Engineer: What is the target, and what binder do we begin with?

Analyst: The target is the phage gp6-like head-tail connector protein from Olivibacter sp. LS-1, possibly only one domain of it. Connector proteins of this kind help join a phage's DNA-filled head to its tail. The binder is a minibinder of 84 residues, mostly helical. Nothing here has been measured in a binding experiment: the structures and the effects of every edit are computed.

Target sequence: MYCNHRTYGMTVKVIEDVSSEPVSLAEVKKYMEVDFDDWDDVLNGLIKTMRSVAEKYCNLSLKPKKLSVSWKSIGDQPELPYGPVDEDSVTPTGTITANTEYTYDTGYELEEVPEEAKTAIKEMVHQAFDNRGDKTYDPNDIPPVAKMYLDRISRNLWL

Starting design: DKKERARRIYSYLKEVLKSLEKHPDYLEKLSEEVRSFIYELLNLIEKGDNGDEEAIDEFISLMKENPDKTEAFFDVYYVILYNQ

Folding the sequences together gives this model.
């Protein structure tokens, strides 16, 4: 840690979101070249999961959401996570303080989600569906092709 | 092959469920119905790890027969990802 305290202890809650996903089941099936129907619920779950993995990697919301965030300790002023943030929606306003819950609207509209994100999600679902049971739960085990696409749109900055 | 595909899915979901087991606070937030479903799946994983291959088939059948609970299972994983 630098001479100043770092901001830490972040907790994020989803207050509201939309039920629709940026990538449809049909799009995933076409990408994977499959036509069976007996895994639809699992594939829908994987779509949601891989969108969430991509969101964490990019620090973005890949569908419209209302989030709340708080921190246990504030050093440097943090950015609100999982952008793009609607800055006019942030409540309360002003300087971010510890143990205060900030609520905000964020995320791309579904029709505006970058194609890189959608392709990465499809690739991640494909890899998870075909995995032979290695330890692939690790959020950092994103396929290289998917990482390439996600790096182009990521909000994450080097530290 | 349909059976090979089912075993690939089982292997992935097994690792997700084992991760959920390490986070009992998230499990407490679930409805009793979804939590019971998750514990039933974990029990089948233990049987499968001890060599009961029929438990793997039962795991897959349980997931397919309970689409709403399967969706809720992935909701817990989402919460874990947001807060890691």
């Amino acid at each position: 840690m630098y001479c100043n305290h770092r901001t830490y202890g972040m907790t994020v809650k989803v207050i509201e979101d939309v039920s629709s996903e940026p990538v449809s089941l049909a799009e995933v099936k076409k990408y994977m070249e499959v036509d069976f129907d007996d895994w639809d619920d699992v594939l829908n779950g994987l779509i949601k999961t891989m969108r969430s993995v991509a969101e964490k990697y990019c620090n973005l919301s890949l569908k419209p959401k209302k989030l709340s965030v708080s921190w246990k300790s504030i050093g440097d002023q943090p950015e609100l996570p999982y952008g793009p943030v609607d800055e006019d929606s942030v409540t309360p306003t002003g300087t971010i303080t510890a143990n205060t819950e900030y609520t905000y609207d964020t995320g791309y509209e579904l029709e505006e989600v970058p194609e890189e994100a959608k392709t990465a999600i499809k690739e991640m679902v494909h890899q998870a569906f075909d995995n032979r049971g290695d330890k692939t739960y690790d959020p950092n085990d994103i396929p290289p092709v998917a990482k390439m696409y996600l790096d182009r749109i990521s909000r994450n900055l080097w530290l | 092959d349909k059976k090979e595909r089912a075993r690939r899915i089982y292997s992935y979901l097994k690792e997700v469920l084992k991760s959920l087991e390490k986070h009992p606070d998230y499990l407490e937030k679930l409805s009793e119905e979804v939590r019971s479903f998750i514990y039933e799946l974990l029990n089948l994983i233990e049987k499968g790890d001890n060599g009961d291959e029929e438990a793997i088939d039962e795991f897959i059948s349980l997931m397919k027969e309970n689409p709403d609970k399967t969706e809720a299972f992935f909701d817990v994983y989402y919460v874990i990802l947001y807060n890691q």

Engineer: How does the starting design sit on the target?

Analyst: The prediction doesn't settle on a placement, so no contact of the starting design can be read with any trust. It is the first running best, and each variant is compared with whichever design holds that place at the time.

Engineer: Take R8S first. Position 8 is in helix 1, and the replacement swaps a long, positively charged side chain for a short, polar one. What happens?

Analyst: R8S is predicted to be advantageous, and it becomes the running best. There are no reliable old contacts to compare, but the new serine has a clear role: its side chain hydrogen-bonds to the backbone of target residues A128, D130 and N131, and it packs against D130 and N131. A likely reason is that serine is small enough to sit close to this stretch and polar enough to bond with it.

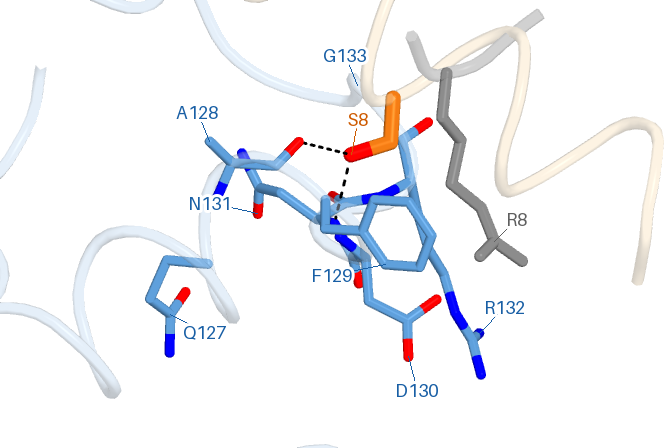
Close-up of R8S, with the old side chain gray, the new one orange and the target's residues blue, among them A128, D130 and N131. Each close-up shows one of several predicted models, with close polar atoms joined by dashes; the text counts only contacts that most of the models share.

Engineer: Now S8M, at the same position. Methionine is longer and greasy. Does it do as well there?

Analyst: This one is predicted to be damaging, so S8 stays. With methionine the model no longer gives a placement it can trust, and the serine's hydrogen bonds to the target backbone at A128, D130 and N131 can't be counted on. Methionine's side chain has no group suited to replacing them, which probably contributes.

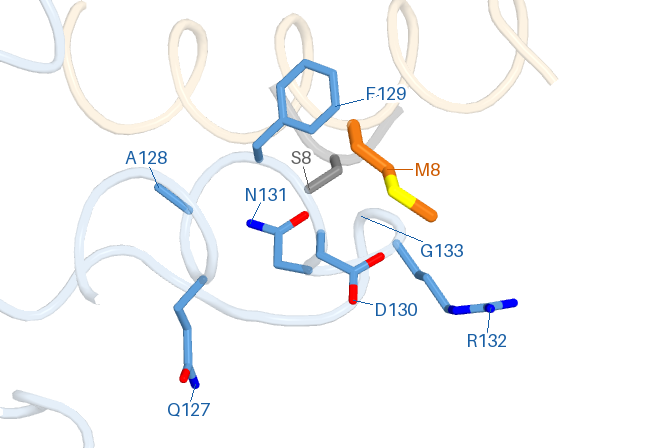
Close-up of S8M, with target residues including A128, D130 and N131.

Engineer: Next is Y78I in helix 5, near the other end of the chain. An aromatic residue with a hydroxyl gives way to a smaller, branched, greasy one. What is the effect?

Analyst: Y78I is predicted to be strongly advantageous and is carried forward. Y78 packs against target residues V14, R51, S52 and K65 and hydrogen-bonds to D17. I78 touches a different set, K48, T49 and S52. Its neighbors shift too: the binder's Y77 gains a hydrogen bond to N140, while the binder's Y82 gains packing on V12 and a hydrogen bond to R51 but gives up its packing on K65. Perhaps the smaller side chain lets this part of the helix settle better, though the contacts alone don't prove it.

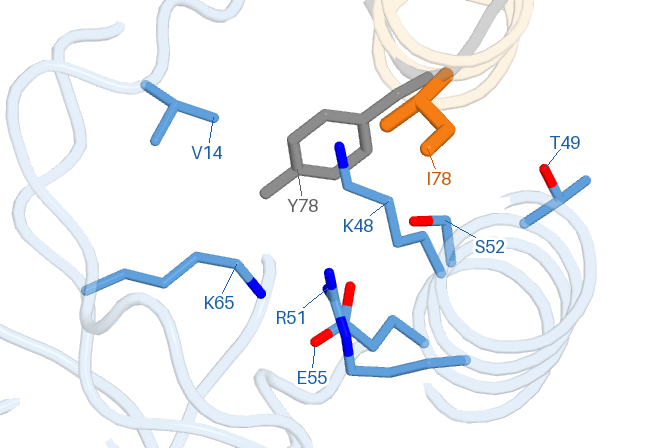
Close-up of Y78I, with target residues including K48, T49, R51 and S52.

Engineer: And L81Y, one turn further along helix 5? Tyrosine is larger and brings a hydroxyl.

Analyst: The prediction is strongly damaging, and L81 is kept. Yet the local contacts look richer. L81 packs on target residues S52 and V53, and its backbone hydrogen-bonds to K56; Y81 keeps all of that and adds packing on K56 and N140. The losses lie elsewhere: the salt bridge from the binder's R5 to D130, and the packing of the binder's N83 on V12. The extra bulk may disturb the fit around it, but that is only an inference.

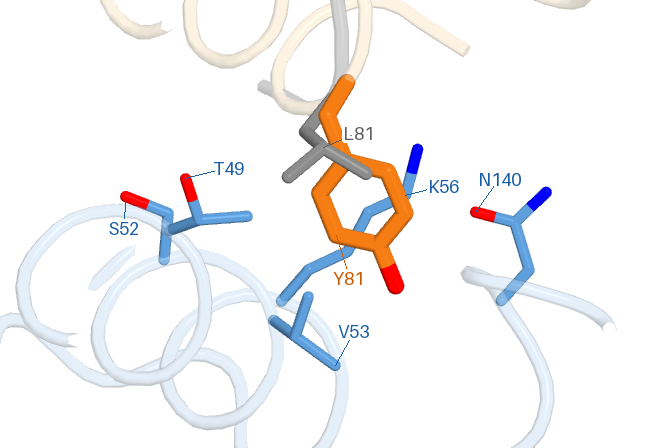
Close-up of L81Y, with target residues including S52, V53, K56 and N140.

Engineer: What about Y82W, right beside it? Both residues are aromatic, but tryptophan is bigger.

Analyst: Y82W is also predicted to be strongly damaging, so the running best doesn't change. The binder's Y82 packs on the target's V12, V14, S52, E55 and its own Y82, with side-chain hydrogen bonds to R51, S52, E55 and K65 and a backbone one to the target's Y82. W82 retains only the packing on V12, E55 and the target's Y82. Tryptophan's larger ring system may simply be too bulky for this spot.

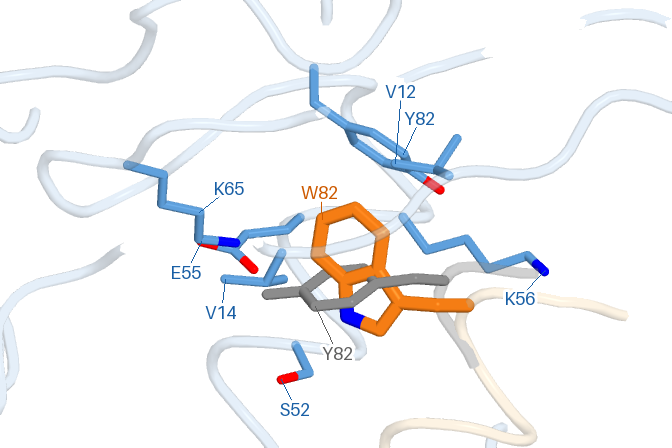
Close-up of Y82W, with target residues including V12, V14, S52, E55 and the target's Y82.

Engineer: Then P67Y, at the start of helix 5. Is the proline doing anything a tyrosine couldn't?

Analyst: Possibly, since the replacement is predicted to be damaging and P67 remains. Its direct contact doesn't say why: both residues pack on the target's D41. Further along, the binder's Y77 gains packing on P139 and Q84 gains a hydrogen bond to N140, while the binder's Y82 loses its packing on V12 and its hydrogen bond to S52. These mixed changes don't settle the cause.

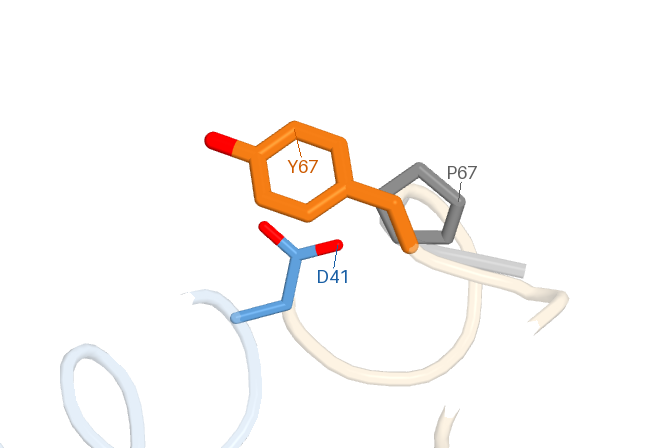
Close-up of P67Y, with the target's D41.

Engineer: Back to position 8 for S8L. Leucine is greasy like methionine, but more compact. Does the shape help?

Analyst: No, S8L is predicted to be damaging, and serine stays. In the current design, S8 hydrogen-bonds to the backbone of target residues A128, F129, D130 and N131 and packs on F129 and N131. L8 still touches D130, N131 and R132, and the binder's I9 gains packing on V42, but the hydrogen bonds from position 8 are gone. As with methionine, a greasy side chain can't replace them, which is the likeliest reason.

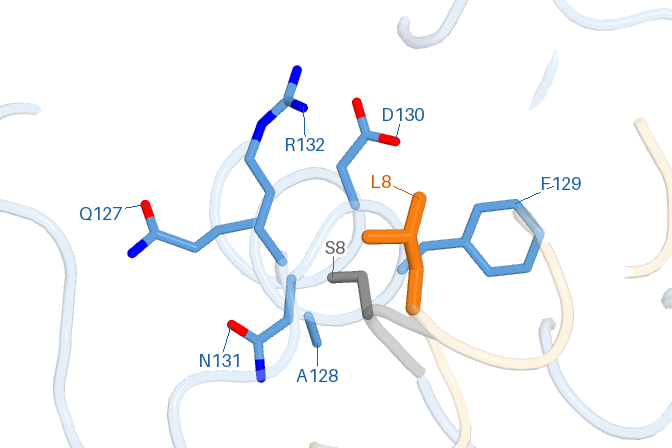
Close-up of S8L, with target residues including A128, F129, D130 and N131.

Engineer: Consider Y12R, one helical turn further on. It trades an aromatic ring for a flexible positive charge. How does that fare?

Analyst: Y12R is predicted to be strongly damaging and isn't carried forward. Y12 packs among target residues L46, M50, A128, Y137 and P139, which are mostly greasy or aromatic. With arginine, the model gives no placement to rely on. A charged side chain is probably a poor match for such surroundings.

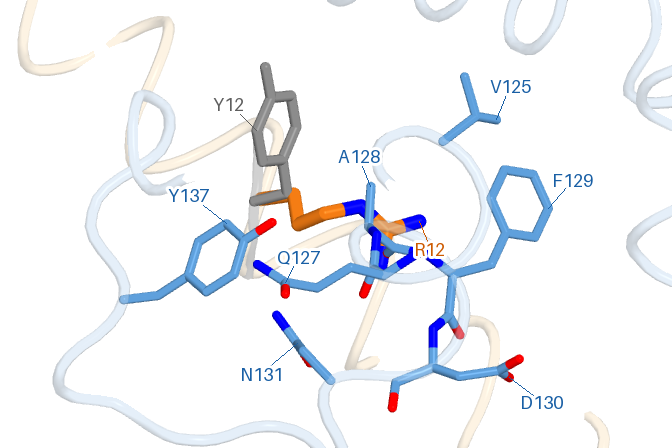
Close-up of Y12R, the variant laid onto the earlier design's pose, with target residues including A128, F129 and Y137.

Engineer: What about I9L in helix 1? The two side chains have the same atoms, arranged differently.

Analyst: That small change is predicted to be advantageous, so L9 joins the running best. I9 packs on the target's W39 and F129; L9 keeps both, adds V42 and makes a backbone-to-backbone hydrogen bond with A128. Elsewhere, the binder's L81 gains packing on N140 and Y12 loses its packing on Y137. Leucine's different branching may let it reach V42 while staying greasy enough for W39 and F129.

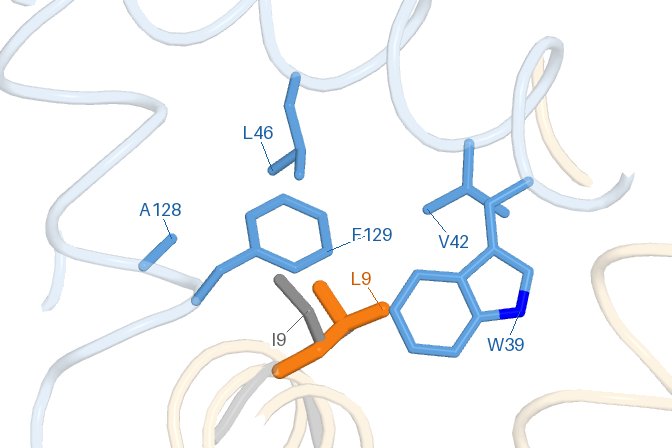
Close-up of I9L, with target residues including W39, V42, A128 and F129.

Engineer: With L9 in place, does L81Y look any different?

Analyst: It is still predicted to be damaging, though not as severely as before, and L81 stays. Here L81 packs on target residues V53 and N140, with its backbone hydrogen-bonded to K56. Y81 keeps these and adds S52 and K56, but both the binder's Y82 and N83 stop packing on V12. Again, more contact at the position itself doesn't mean a better design, and crowding by the larger ring remains a plausible reading.

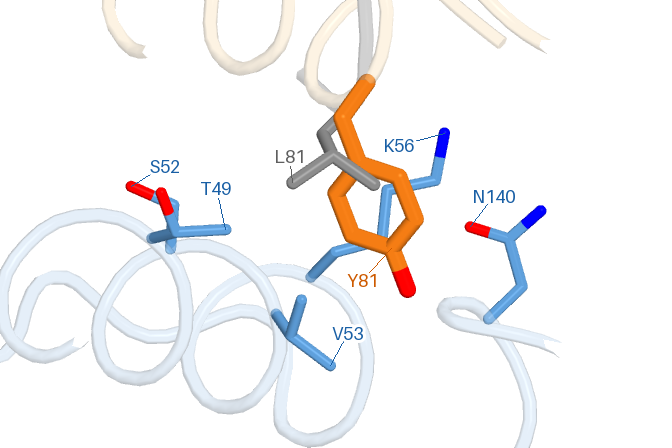
Close-up of L81Y in the design carrying L9, with target residues including S52, V53, K56 and N140.

Engineer: K2W sits near the start of helix 1. Could an aromatic ring do well beside the target's F36 and W39?

Analyst: The model says not: K2W is predicted to be strongly damaging, and K2 remains. The lysine packs on F36 and W39 and forms a salt bridge with D38. W2 keeps only a marginal touch on W39. L9 gains packing on L46 and Y12 on Y137, but R5 loses W39, L81 loses N140 and the binder's Y82 loses V12. Tryptophan has no positive charge to pair with D38, which may be a large part of the cost.

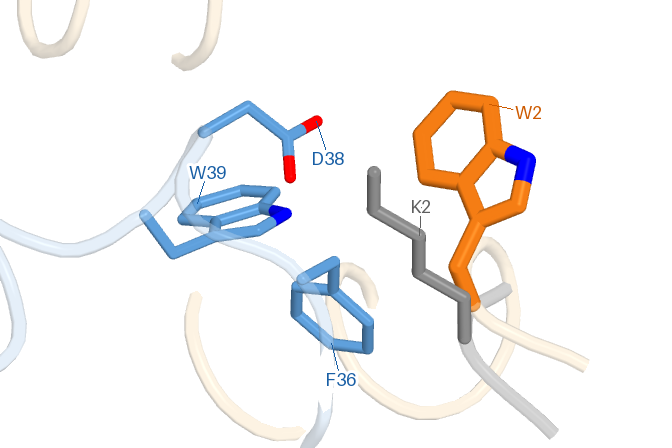
Close-up of K2W, with the target's F36, D38 and W39.

Engineer: How about E71N in helix 5, which replaces a negative charge with a neutral polar group?

Analyst: E71N is predicted to be tolerated, with no clear gain, so E71 stays. E71 makes a salt bridge with the target's K48; N71 answers with hydrogen bonds to the same lysine from its side chain and backbone. That may be why little changes. Elsewhere, E15 gains packing on Y137, and L81 loses its packing on N140 and its backbone bond to K56.

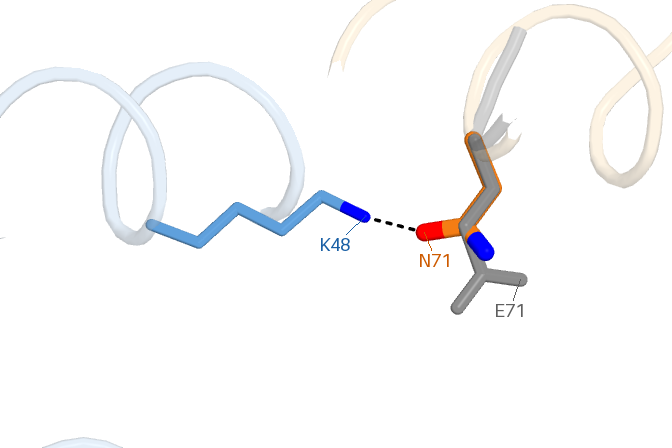
Close-up of E71N, with the target's K48.

Engineer: And A6E in helix 1, which puts a negative charge near the target's D38?

Analyst: Here too the predicted effect is neutral, and the running best keeps A6. Alanine packs on W39. E6 does the same and adds a hydrogen bond to W39, but its charge lies close to the like charge of D38. These two effects may roughly cancel. Other changes are scattered: E15 gains Y137, while R5 loses its salt bridge with D130, S8 its bond to the backbone of F129 and L9 its packing on W39.

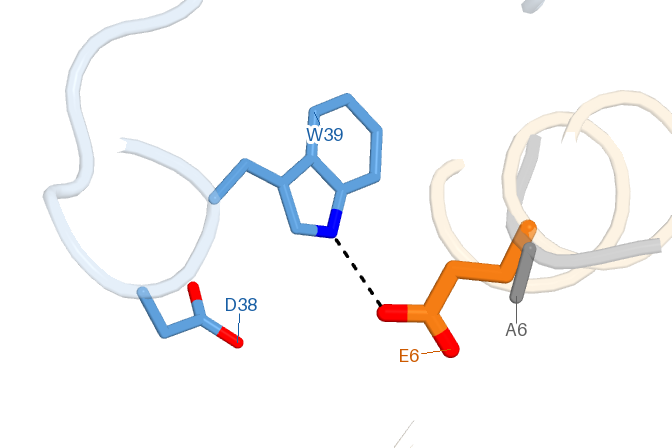
Close-up of A6E, with the target's D38 and W39.

Engineer: What does K3E do? It reverses the charge outright.

Analyst: Very little: it is predicted to be tolerated, and K3 is kept. Neither lysine nor glutamate makes a lasting contact with the target, so the reversed charge probably has little nearby to act on.

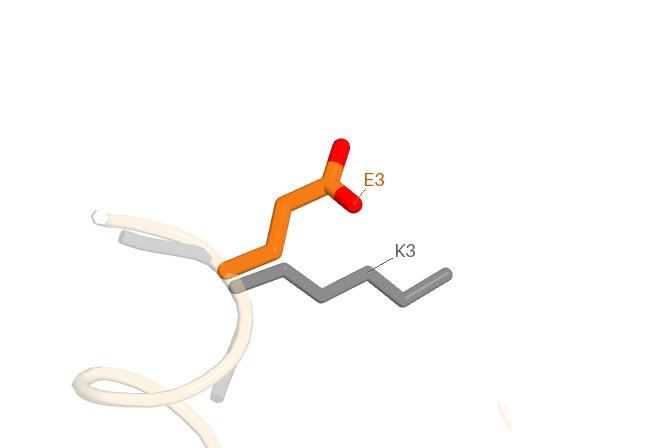
Close-up of K3E, with no target residue close enough to be drawn.

Engineer: N83L is at the far end of helix 5. Would a greasy residue suit it?

Analyst: N83L is predicted to be strongly damaging, so N83 stays. The asparagine packs on the target's V12 and its side chain hydrogen-bonds to the backbone there. Leucine can't make that bond, and in this variant it has no lasting contact. The whole binder is also placed differently, so the result can't be pinned on the lost bond alone.

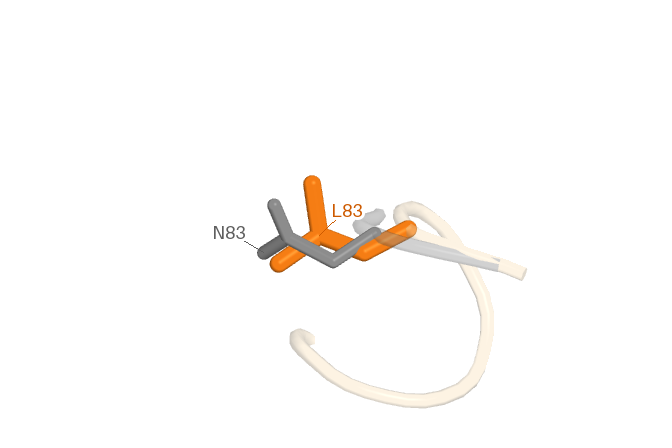
Close-up of N83L, with the old binder laid onto the new pose and no target residue close enough to be drawn.

Engineer: Position 82 again, with Y82M. It loses both the ring and the hydroxyl. What then?

Analyst: Y82M is predicted to be tolerated, neither better nor worse, so tyrosine is retained. M82 keeps packing on the target's V14 and Y82, plus the backbone hydrogen bond to that Y82. It loses the tyrosine's packing on V12, S52 and E55 and all its side-chain hydrogen bonds, and L81 loses N140 and its backbone bond to K56. Losing those bonds therefore can't by itself explain why tryptophan fares so badly. Methionine's slimmer, more flexible chain may be easier to fit.

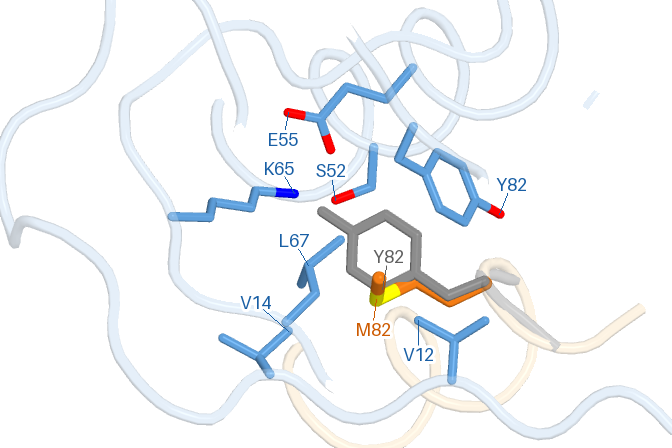
Close-up of Y82M, with target residues including V12, V14, S52, E55 and the target's Y82.

Engineer: And E15Q in helix 1, which removes a charge but keeps the length?

Analyst: E15Q is predicted to be tolerated, and E15 stays. E15 packs on the target's P139; Q15 does too, adding Y137 and a hydrogen bond to the backbone of K135. S8 and S11 also pick up new contacts, but R5 loses its salt bridge with D130, S8 its bond to the backbone of A128 and L9 its packing on W39. The gains and losses may balance.

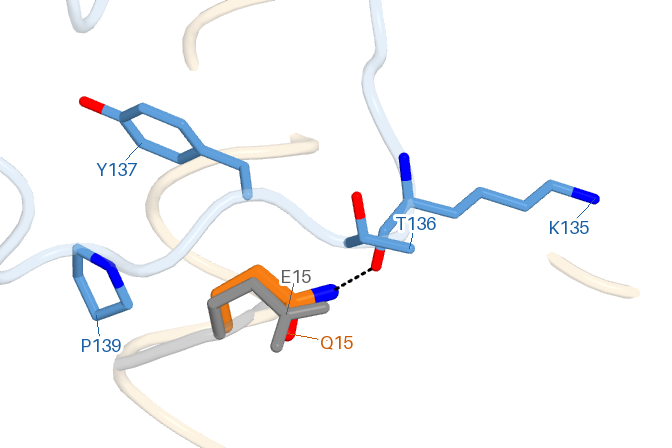
Close-up of E15Q, with target residues including K135, Y137 and P139.

Engineer: Which design comes out on top overall?

Analyst: The one carrying R8S/Y78I/I9L. It is predicted to be far better than the starting design, and its placement on the target is now modelled with confidence.

Final design: DKKERARSLYSYLKEVLKSLEKHPDYLEKLSEEVRSFIYELLNLIEKGDNGDEEAIDEFISLMKENPDKTEAFFDVYIVILYNQ

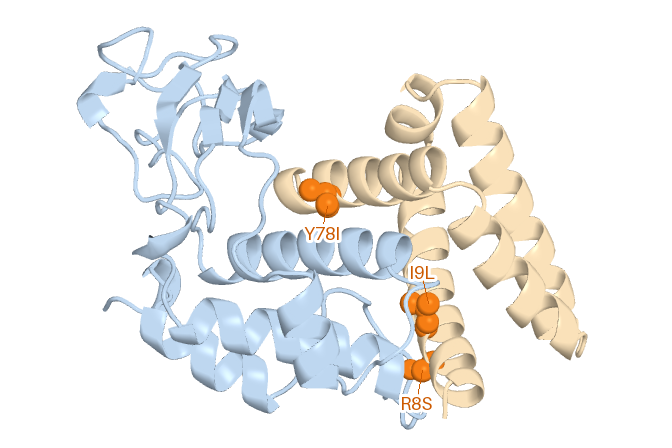
The whole final complex, with the target pale blue, the binder pale orange and the side chains that differ from the start shown as orange spheres.

Engineer: What does this target seem to want from a binder?

Analyst: The predictions favor two helices, 1 and 5, carrying most of the interface. In helix 1, position 8 favors a small polar residue that can bond to the target backbone from A128 to N131; arginine, methionine and leucine all rank below serine. Position 9 favors leucine against W39, V42 and F129. Position 12 favors an aromatic ring among L46, M50, A128 and P139, not a charge. Position 2 favors lysine, which pairs with D38, over tryptophan.

In helix 5, isoleucine at 78 is favored over tyrosine, and leucine at 81 beats tyrosine in both designs where the swap is tried. Position 82 accepts tyrosine or methionine but not tryptophan, and 83 favors asparagine over leucine. Proline is favored over tyrosine at 67, for reasons the contacts leave open. At 71, glutamate or asparagine can serve K48.

Engineer: And what should a designer avoid?

Analyst: Adding bulk to the end of helix 5, putting greasy residues where the target backbone offers hydrogen bonds, and judging a variant by its new contacts alone. R5's salt bridge with D130 disappears in a strongly damaging variant but also in two tolerated ones, so its loss alone isn't decisive. Positions 3, 6 and 15 look permissive to the replacements tried, which makes them reasonable places to adjust other properties.